# Reshaping a nanobody against an ArnR1-like winged helix-turn-helix protein

Our target was the ArnR1-like winged helix-turn-helix domain-containing protein from Methanosarcinales.

The target sequence: MGNMRRGKLEIIVDILNVVRKSDATKTAIVYNANLNFNRANQYLIMMMCIGLVEKDINKYSITDLGSEYLHKINDVNMMFSLENNSF

The starting nanobody, numbered sequentially along its chain: QVQLQESGGGLVQPGGSLTLSCAASGYLRNILAVGWFRQAPGKENEGVAAINIRTGRTTYADSVKGRFTISRDNAKDTVYLRMNSLKPEDTAIYYCASLEAGSPFLFGLKYWGQGTQVTVSS

Co-folded model of the target and the binder:
């Protein structure tokens, strides 16, 4: 059903959740998304490349596309996990 | 299944240049981006450069910006990394990988080739 362990998708979602809350340095992303610097560099370069995040000087922010993507993923997660607990 | 094959590595002196190729075979319909990654001894992989297959936009690591250029050919099956002004710290095995759409809203890095060695030594 859902992904029971952190895979490649969960890393992307974790990064988006960090930068959605506030613009974040790479260091803040590493700590708050539980990554290392090399892993963060790998995902951030691809995420910027496809337009999920953007960088200004040394901070990363979520884009409109990134927000839409995260919203749709959260909607799917709510269907299978938290929605049942709310009833 | 998609296979990626890196080529173009070698031994160069500091200040030299190389061009790496990433050739893909198989089903590429859902490729969003292709990236180059490198692994030096005792380190984990890190991202070097990426190109958006749909738009052609490029992204670079700060350590290579201005020195490396990623590009693709018109057929979309080969991505290139032109590396100028090479430094000893660029010594690594270089891999290419694709970012693919899985289900409608899922992305992930896929397809690491065997890599190509780049050695920059004085």
């Amino acid at each position: 059903m859902g992904n029971m362990r952190r895979g490649k998708l969960e890393i992307i979602v974790d990064i988006l959740n960090v930068v959605r809350k506030s613009d974040a340095t790479k260091t803040a992303i590493v700590y708050n998304a539980n990554l290392n610097f090399n892993r963060a560099n790998q995902y951030l370069i691809m995420m910027m490349c496809i337009g999920l995040v953007e960088k200004d000087i040394n901070k990363y922010s979520i884009t409109d596309l990134g927000s839409e993507y995260l919203h749709k993923i959260n909607d799917v997660n709510m269907m299978f996990s938290l929605e049942n607990n709310s009833f | 299944q998609v296979q990626l094959q890196e080529s173009g590595g070698g031994l160069v002196q500091p200040g030299g240049s190389l061009t790496l190729s990433c050739a893909a075979s198989g089903y590429l319909r859902n490729i969003l981006a292709v990236g180059w990654f490198r692994q030096a001894p005792g380190k984990e992989n890190e991202g070097v450069a990426a190109i958006n297959i749909r738009t052609g936009r490029t992204t670079y690591a700060d350590s290579v910006k201005g020195r490396f250029t990623i590009s693709r050919d018109n057929a979309k099956d080969t991505v290139y990394l032109r590396m100028n002004s090479l430094k000893p710290e660029d010594t690594a095995i270089y891999y290419c990988a694709s970012l693919e759409a899985g289900s409608p809203f899922l992305f992930g890095l896929k397809y690491w080739g065997q890599g190509t060695q780049v050695t920059v030594s004085s």

Every structure and binding outcome here came from prediction, and none from measurement.

## Mutant 1

With Asn52→Phe and Leu106→Ser, the binder's predicted affinity fell sharply from our first baseline, the starting design. Asn52, in CDR2, had hydrogen-bonded to the backbone of target Cys49, while Leu106, in CDR3, had only grazed target Leu9. The mutant could not be placed reliably on the target. A phenyl ring cannot make that hydrogen bond, which may have contributed, and we kept the baseline.

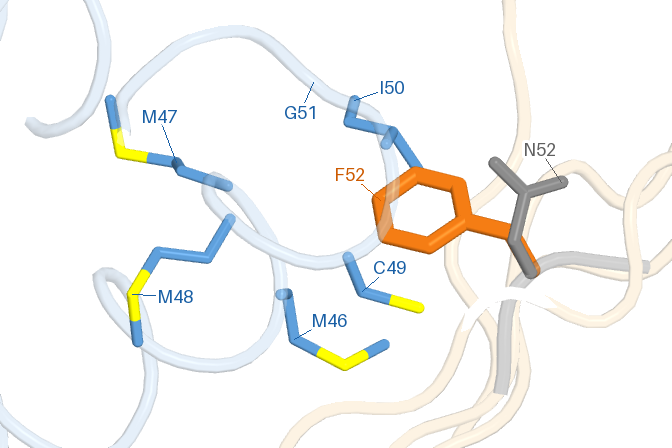
Asn52→Phe on the baseline pose, with the old side chain gray, the new one orange and target residues Met46 through Gly51 blue. Dashes in these pictures mark polar contacts in a single prediction; a bond that most other predictions lack is treated as absent in the text.

## Mutant 2

Introduced into the baseline, Val34→Thr, Asn52→Pro, Gly108→Arg and Leu109→Phe produced a large loss in predicted binding. No convincing complex emerged. Previously, binder Leu109 had rested against target Met46, with Val34 brushing the same residue and Gly108 brushing target Lys8. Proline removed the hydrogen-bonding amide at position 52, and arginine brought positive charge near a lysine, so there were several suspects.

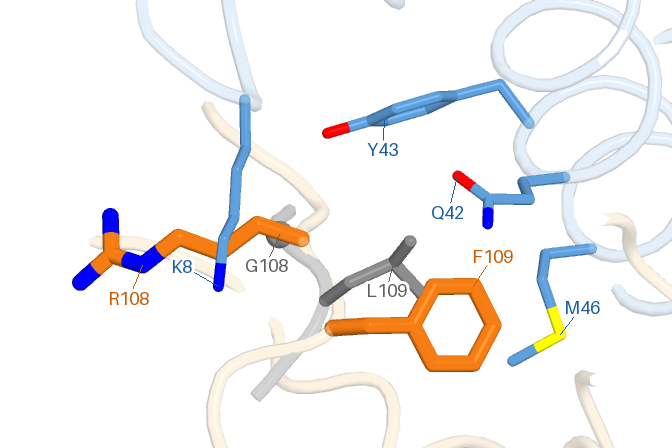
Leu109→Phe and Gly108→Arg on the baseline pose, near target Lys8, Gln42, Tyr43 and Met46.

## Mutant 3

For modelled binding, Ala50→Ile with Phe105→Tyr was highly detrimental. Binder Ala50 had sat against target Cys49, and binder Phe105 against target Ile73, but the mutant's placement was uncertain. Perhaps a branched side chain crowded a space suited to a methyl group, although tyrosine's added hydroxyl could also have mattered.

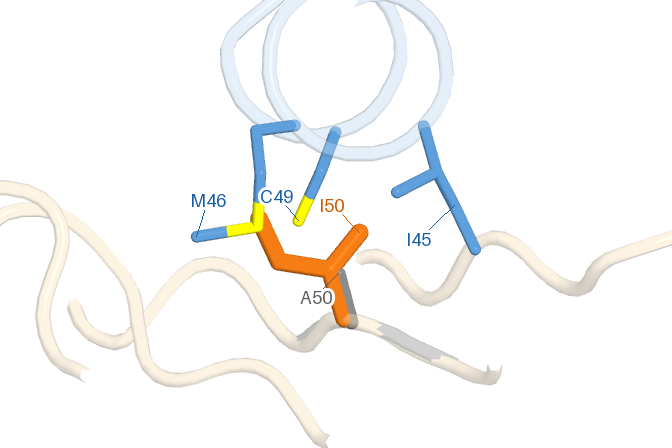
Ala50→Ile on the baseline pose, beside target Ile45, Met46 and Cys49.

## Mutant 4

Ala33→Tyr and Asn52→Val on the binder sent predicted binding down from the baseline. Ala33, in CDR1, had lightly touched Met46, Cys49 and Ile50 on a target helix. With no dependable model of the new complex, we could only infer that tyrosine was too bulky there, or that losing Asn52's hydrogen bond was costly.

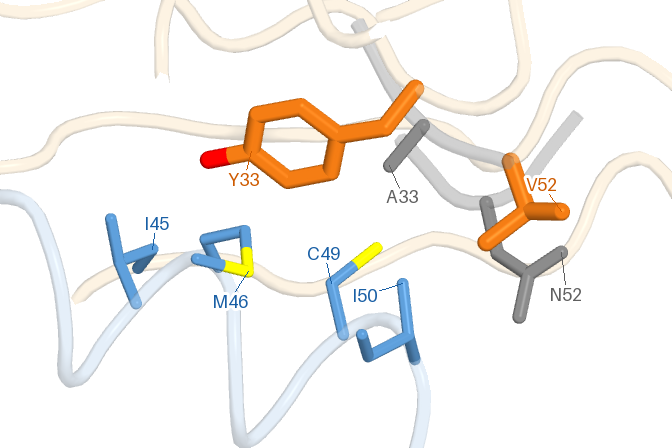
Ala33→Tyr and Asn52→Val, with target Ile45, Met46, Cys49 and Ile50.

## Mutant 5

Carrying Ser98→Asn and Lys110→Asn, the binder was expected to attach about as firmly as before. In CDR3, position 98 still just reached target Met46, while position 110, previously without a lasting contact, gained a hydrogen bond to target Lys8. Why no gain? Possibly that bond merely replaced bonds to water. The baseline stayed.

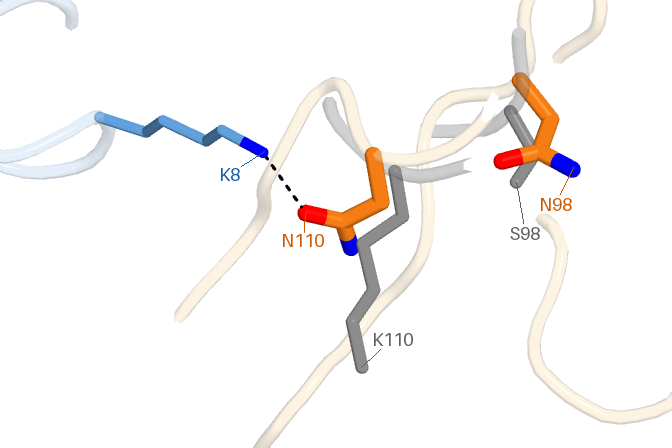
Lys110→Asn and Ser98→Asn, with target Lys8.

## Mutant 6

With Ala33→Gly, Leu99→Asn, Phe105→Ile and Leu109→Asn, computed affinity decreased greatly. Both binder leucines had leaned on target Met46, with Leu99 also meeting target Ile50, and Phe105 had met target Ile73. Now no clear binding arrangement appeared. Asparagine is close to leucine in size but polar, so it plausibly suited this greasy patch poorly, though its effect was not isolated.

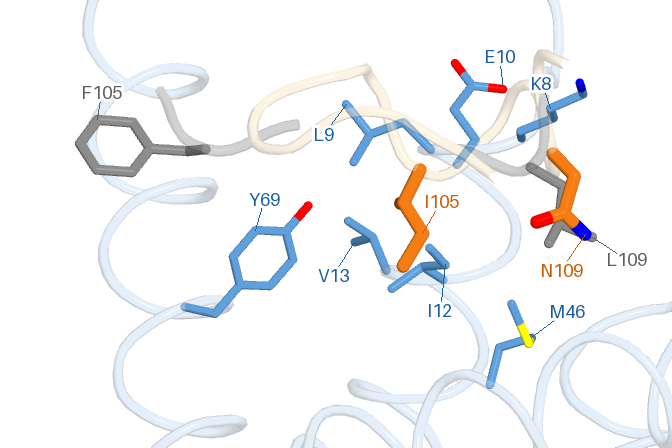
Phe105→Ile and Leu109→Asn on the baseline pose, with target residues including Ile12, Met46 and Tyr69.

## Mutant 7

Putting Leu32→Asp, Phe107→Ser, Gly108→Tyr and Leu109→Lys into the baseline produced a steep predicted loss. Binder Leu32 had contacted target Ile50, Phe107 had lain against target Ile12, Ile50 and Tyr69, and Leu109 against target Met46. The mutant had no trustworthy fit. Burying charges against nonpolar side chains is expensive, which made the aspartate and lysine likely contributors.

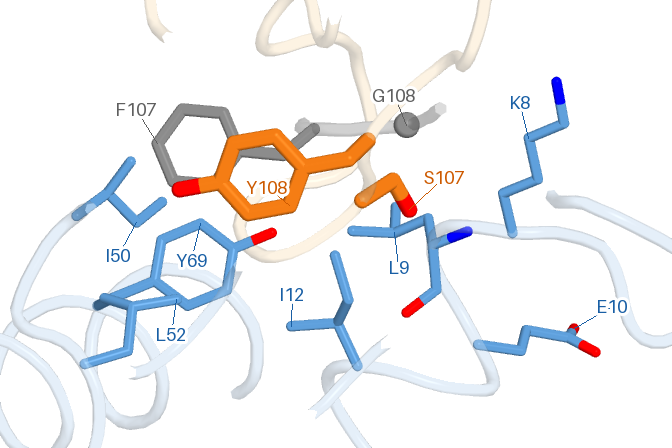
Phe107→Ser and Gly108→Tyr on the baseline pose, with target residues including Lys8, Ile12, Ile50 and Tyr69.

## Mutant 8

For predicted binding, Gly35→Asp, Ala50→Ser, Leu99→Ile and Leu109→Lys were together severely detrimental. Binder positions 35, 99 and 109 had all bordered target Met46, and Ala50 had met target Cys49. The new complex was unresolved, but two charges around one methionine again suggested a chemical mismatch.

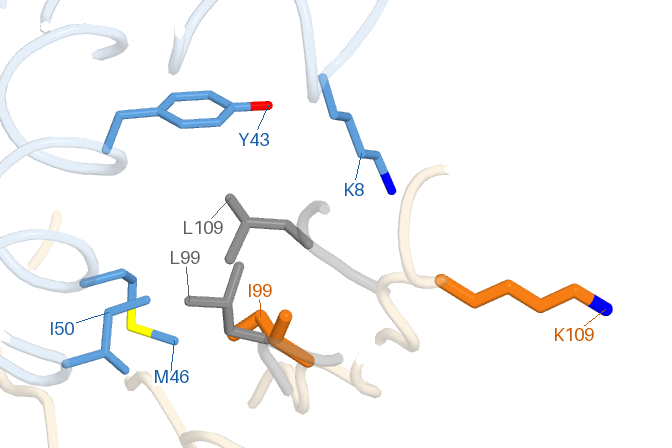
Leu99→Ile and Leu109→Lys on the baseline pose, near target Lys8, Tyr43, Met46 and Ile50.

## Mutant 9

Val34→Ile and Gly35→Leu sent predicted binding far above the baseline. Both CDR1 positions had skimmed target Met46. Now Ile34 had no persistent contact, and Leu35 only skimmed target Ile45 and Met46, which hardly explained the gain.

Elsewhere, binder Glu44 gained a hydrogen bond to target Asn38, binder Thr59 one to the backbone of target Ile45, and binder Asp62 a salt bridge to target Lys26, while some hydrophobic packing was lost. The larger side chains may have altered how the nanobody sat. This mutant became our baseline.

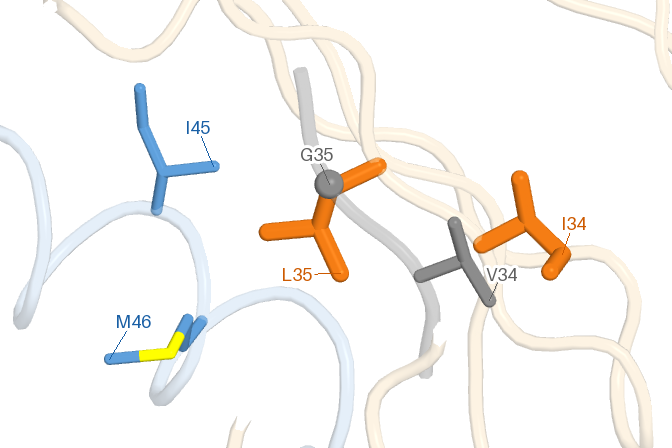
Gly35→Leu and Val34→Ile, with target Ile45 and Met46.

## Mutant 10

Carrying Arg57→Met and Phe105→His, the binder was predicted to attach less firmly. Arg57, in CDR2, had pressed against target Cys49, whereas methionine scarcely reached it or Met48. Binder His105 kept a backbone hydrogen bond to target Tyr69 and packing with target Val76, but lost target Lys72 and Ile73. Looser packing at either site could have been responsible, and neither replacement was kept.

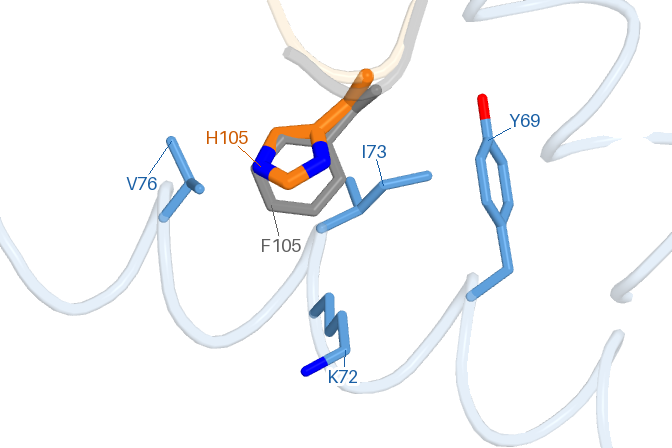
Phe105→His, with target Tyr69, Lys72, Ile73 and Val76.

## Mutant 11

With Ile51→Glu and Leu109→Phe, modelled affinity dropped steeply. Binder Ile51 had made only glancing contact with target Cys49, while Leu109 had lain against target Met46. No reliable complex remained. Position 51 usually points into a nanobody's core, so a charge might have unsettled CDR2; alternatively, the rigid ring may have fitted poorly at 109.

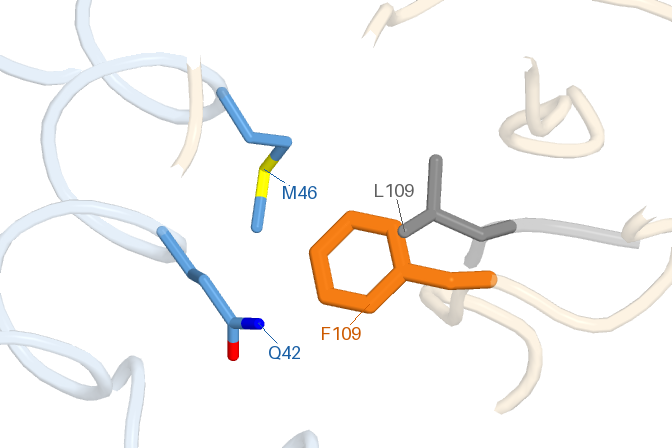
Leu109→Phe, with target Gln42 and Met46.

## Mutant 12

Introduced together, Leu35→Gly, Phe105→Glu, Phe107→Leu and Gly108→Glu produced a gain in predicted binding. Binder Glu105 kept the backbone hydrogen bond to target Tyr69 but gave up the ring's packing, and Leu107 retained target Tyr69 while releasing Ile12, Ile50 and Leu52. Position 108, previously unengaged, now lay against target Lys8, where opposite charges may have helped.

The restored Gly35 just touched target Met46, and the binder's framework Phe37 picked up target Ile45 and Met46. Evidently neither CDR3 phenylalanine was indispensable, and nor was Leu35. All four replacements entered the baseline.

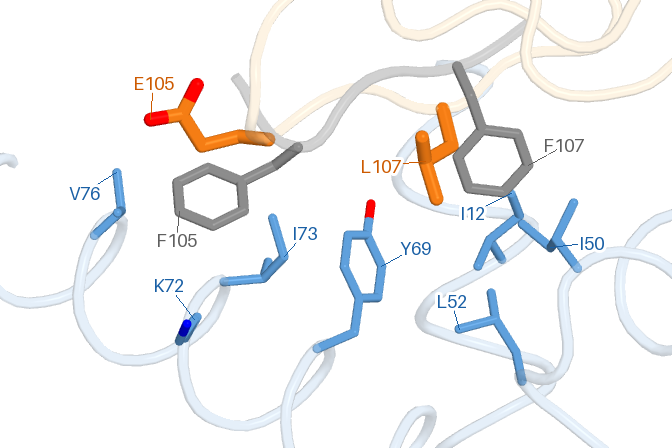
Phe107→Leu and Phe105→Glu, with target residues including Ile12, Ile50, Tyr69 and Ile73.

## Mutant 13

For computed binding, Gly102→Val with Leu107→Thr was beneficial. Binder position 102 had no stable contact before or after. Leu107 had simply rested on target Tyr69, whereas threonine hydrogen-bonded to it, made backbone hydrogen bonds with target Glu10 and Tyr69, and nestled against target Ile12. Having both a hydroxyl and a methyl may have suited this mixed surface, though valine could also have shaped the loop.

Some neighboring CDR3 contacts disappeared, including Glu108's with target Lys8. Meanwhile, binder Ala24 and Leu28 gained target Phe87, and binder Leu32 gained target Phe80. We carried both replacements forward.

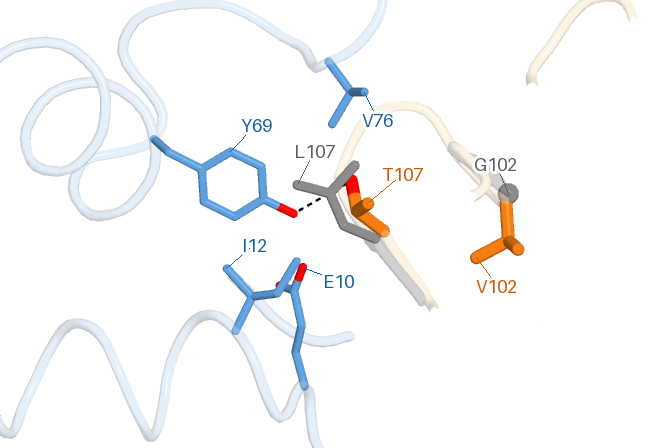
Leu107→Thr and Gly102→Val, with the old binder laid onto the new pose, near target Glu10, Ile12, Tyr69 and Val76.

## Mutant 14

Ile53→Gly and Glu108→Arg took predicted binding far below the baseline. Ile53, in CDR2, had packed against target Phe87; glycine lost that contact, and the newly gained contacts with target Phe87 and Phe80 went too. Binder position 108 moved from grazing target Tyr43 to lying against target Lys8. Lost hydrophobic cover and adjacent positive charges were both plausible causes.

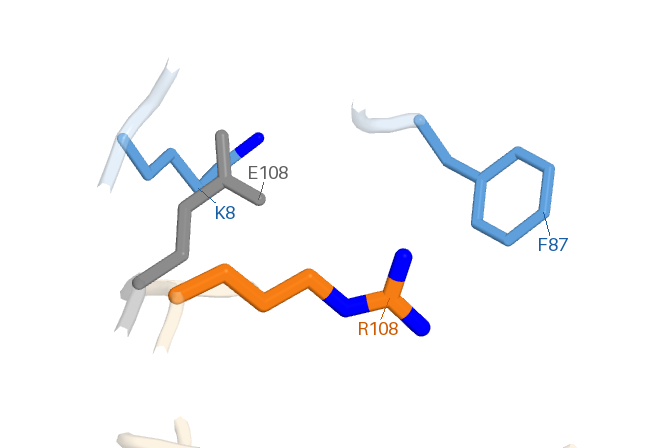
Glu108→Arg, with the old binder laid onto the new pose, and target Lys8 and Phe87.

## Mutant 15

Carrying Arg29→Pro and Glu105→Thr, the binder was expected to hold on with about equal firmness. Position 29 lost a faint contact with target Leu82. Position 105 exchanged a backbone hydrogen bond to target Lys72 for packing against target Ile73 and Val76. That perhaps offset the loss of target Phe87 from binder Ala24 and Leu28, and of target Phe80 from binder Leu32. The baseline stood.

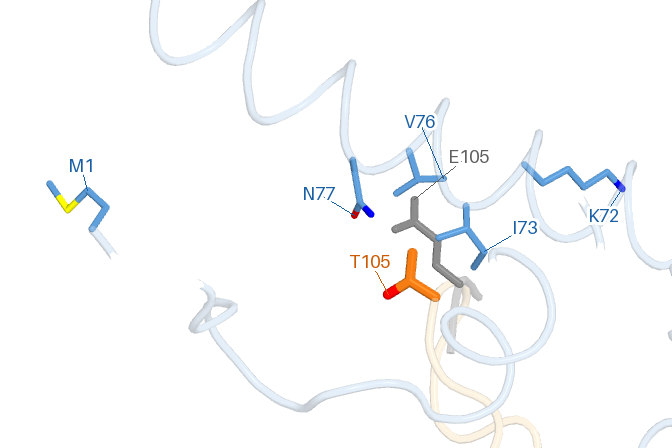
Glu105→Thr, with target residues including Lys72, Ile73 and Val76.

## Mutant 16

With Thr59→Arg and Leu106→Asn, predicted affinity decreased drastically. Binder Thr59 had fitted against target Ile45, Met48 and Cys49, and binder Leu106 against target Glu10. The mutant found no well-defined position. A long, charged arginine probably suited that nonpolar helix face poorly, although the other replacement could have shared the blame.

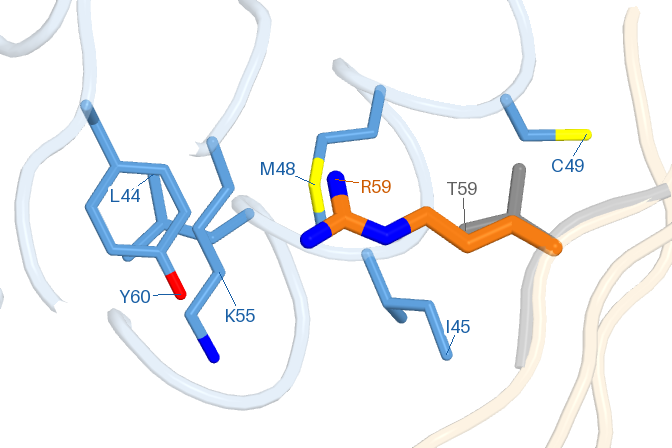
Thr59→Arg on the baseline pose, with target residues including Ile45, Met48, Cys49 and Lys55.

## Mutant 17

Added to the baseline, Asn52→Val and Leu109→His produced a major loss in modelled binding. By now binder Asn52 only brushed target Cys49 and Ile50, but Leu109 lay among target Gln42, Tyr43 and Met46, with a backbone hydrogen bond to Tyr43. No credible complex formed, perhaps because a polar ring could not reproduce leucine's fit.

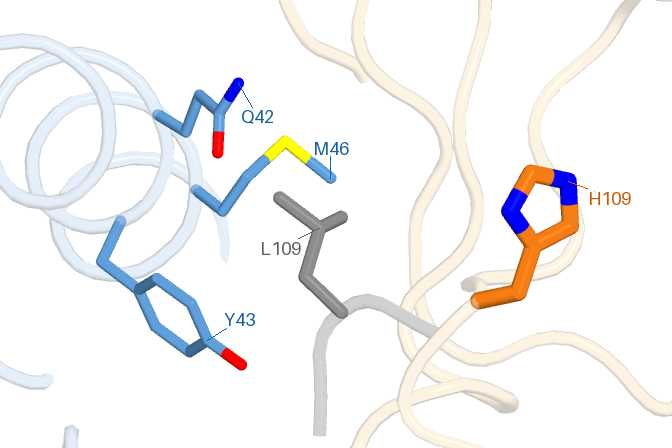
Leu109→His on the baseline pose, near target Gln42, Tyr43 and Met46.

## Mutant 18

For predicted binding, Leu32→Ile, Ala33→Arg, Arg54→Tyr and Glu105→Phe were strongly detrimental. Binder Leu32 had engaged target Ile50, Phe80 and Leu82, Arg54 had shared Leu82, and Glu105 had made its backbone bond to target Lys72. The mutant's contacts could not be established. One candidate cause was arginine at 33, where only a small alanine had faced target Met46, Cys49 and Ile50.

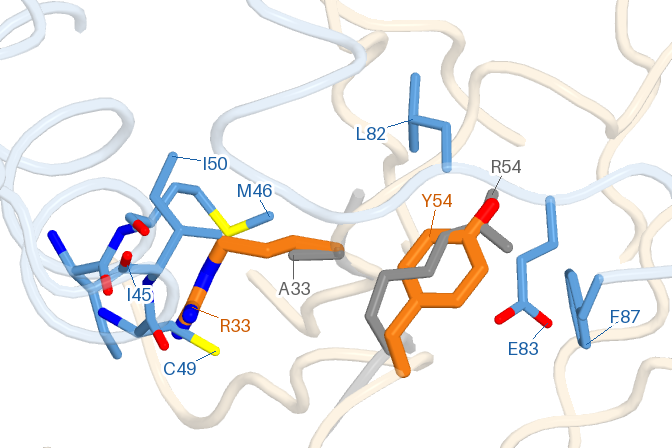
Ala33→Arg and Arg54→Tyr on the baseline pose, with target residues including Met46, Cys49, Ile50 and Leu82.

## What the predictions favored

The best design overall was mutant 13, predicted to bind far better than the start, with a confidently modelled interface. Relative to the starting nanobody, it carried Val34→Ile, Gly102→Val, Phe105→Glu, Phe107→Thr and Gly108→Glu.

Its sequence: QVQLQESGGGLVQPGGSLTLSCAASGYLRNILAIGWFRQAPGKENEGVAAINIRTGRTTYADSVKGRFTISRDNAKDTVYLRMNSLKPEDTAIYYCASLEAVSPELTELKYWGQGTQVTVSS

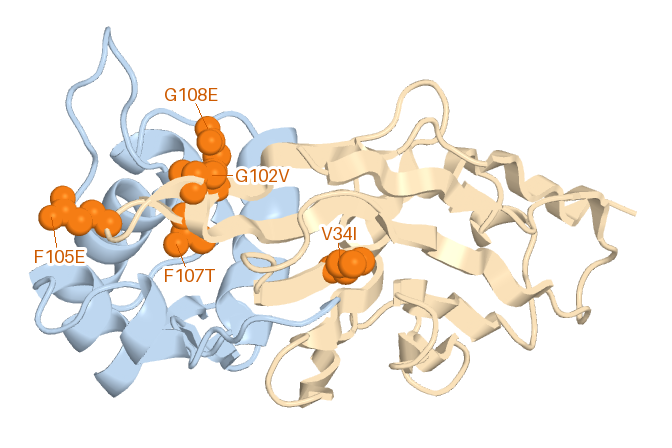
The whole final complex, with the target pale blue, the binder pale orange and side chains differing from the start as orange spheres.

So what did this target want? Replacements always came in groups, so each lesson was an inference. Above all, the predictions favored close, uncharged cover for target Ile45, Met46, Cys49 and Ile50. The binder supplied it with leucines at 32, 99 and 109, Phe37, small alanines at 33 and 50, and a compact Thr59.

Around that center, they favored hydrophobic side chains at binder positions 28, 31, 34 and 53, gathered on target Phe87. In CDR3, they favored Thr107, alongside Val102, with the threonine hydrogen-bonding to target Glu10 and Tyr69; position 105 accepted glutamate or threonine. The framework added polar contacts, from binder Glu44 and Asn45 to the target's Asn38 to Gln42 stretch, and from binder Asp62 to target Lys55.

As for what to avoid, predicted binding fell in every mutant that replaced binder Asn52 or Leu109, enlarged Ala33 or Ala50, put arginine at 108, stripped Ile53 of its side chain, or brought new charge against the target's hydrophobic helix face.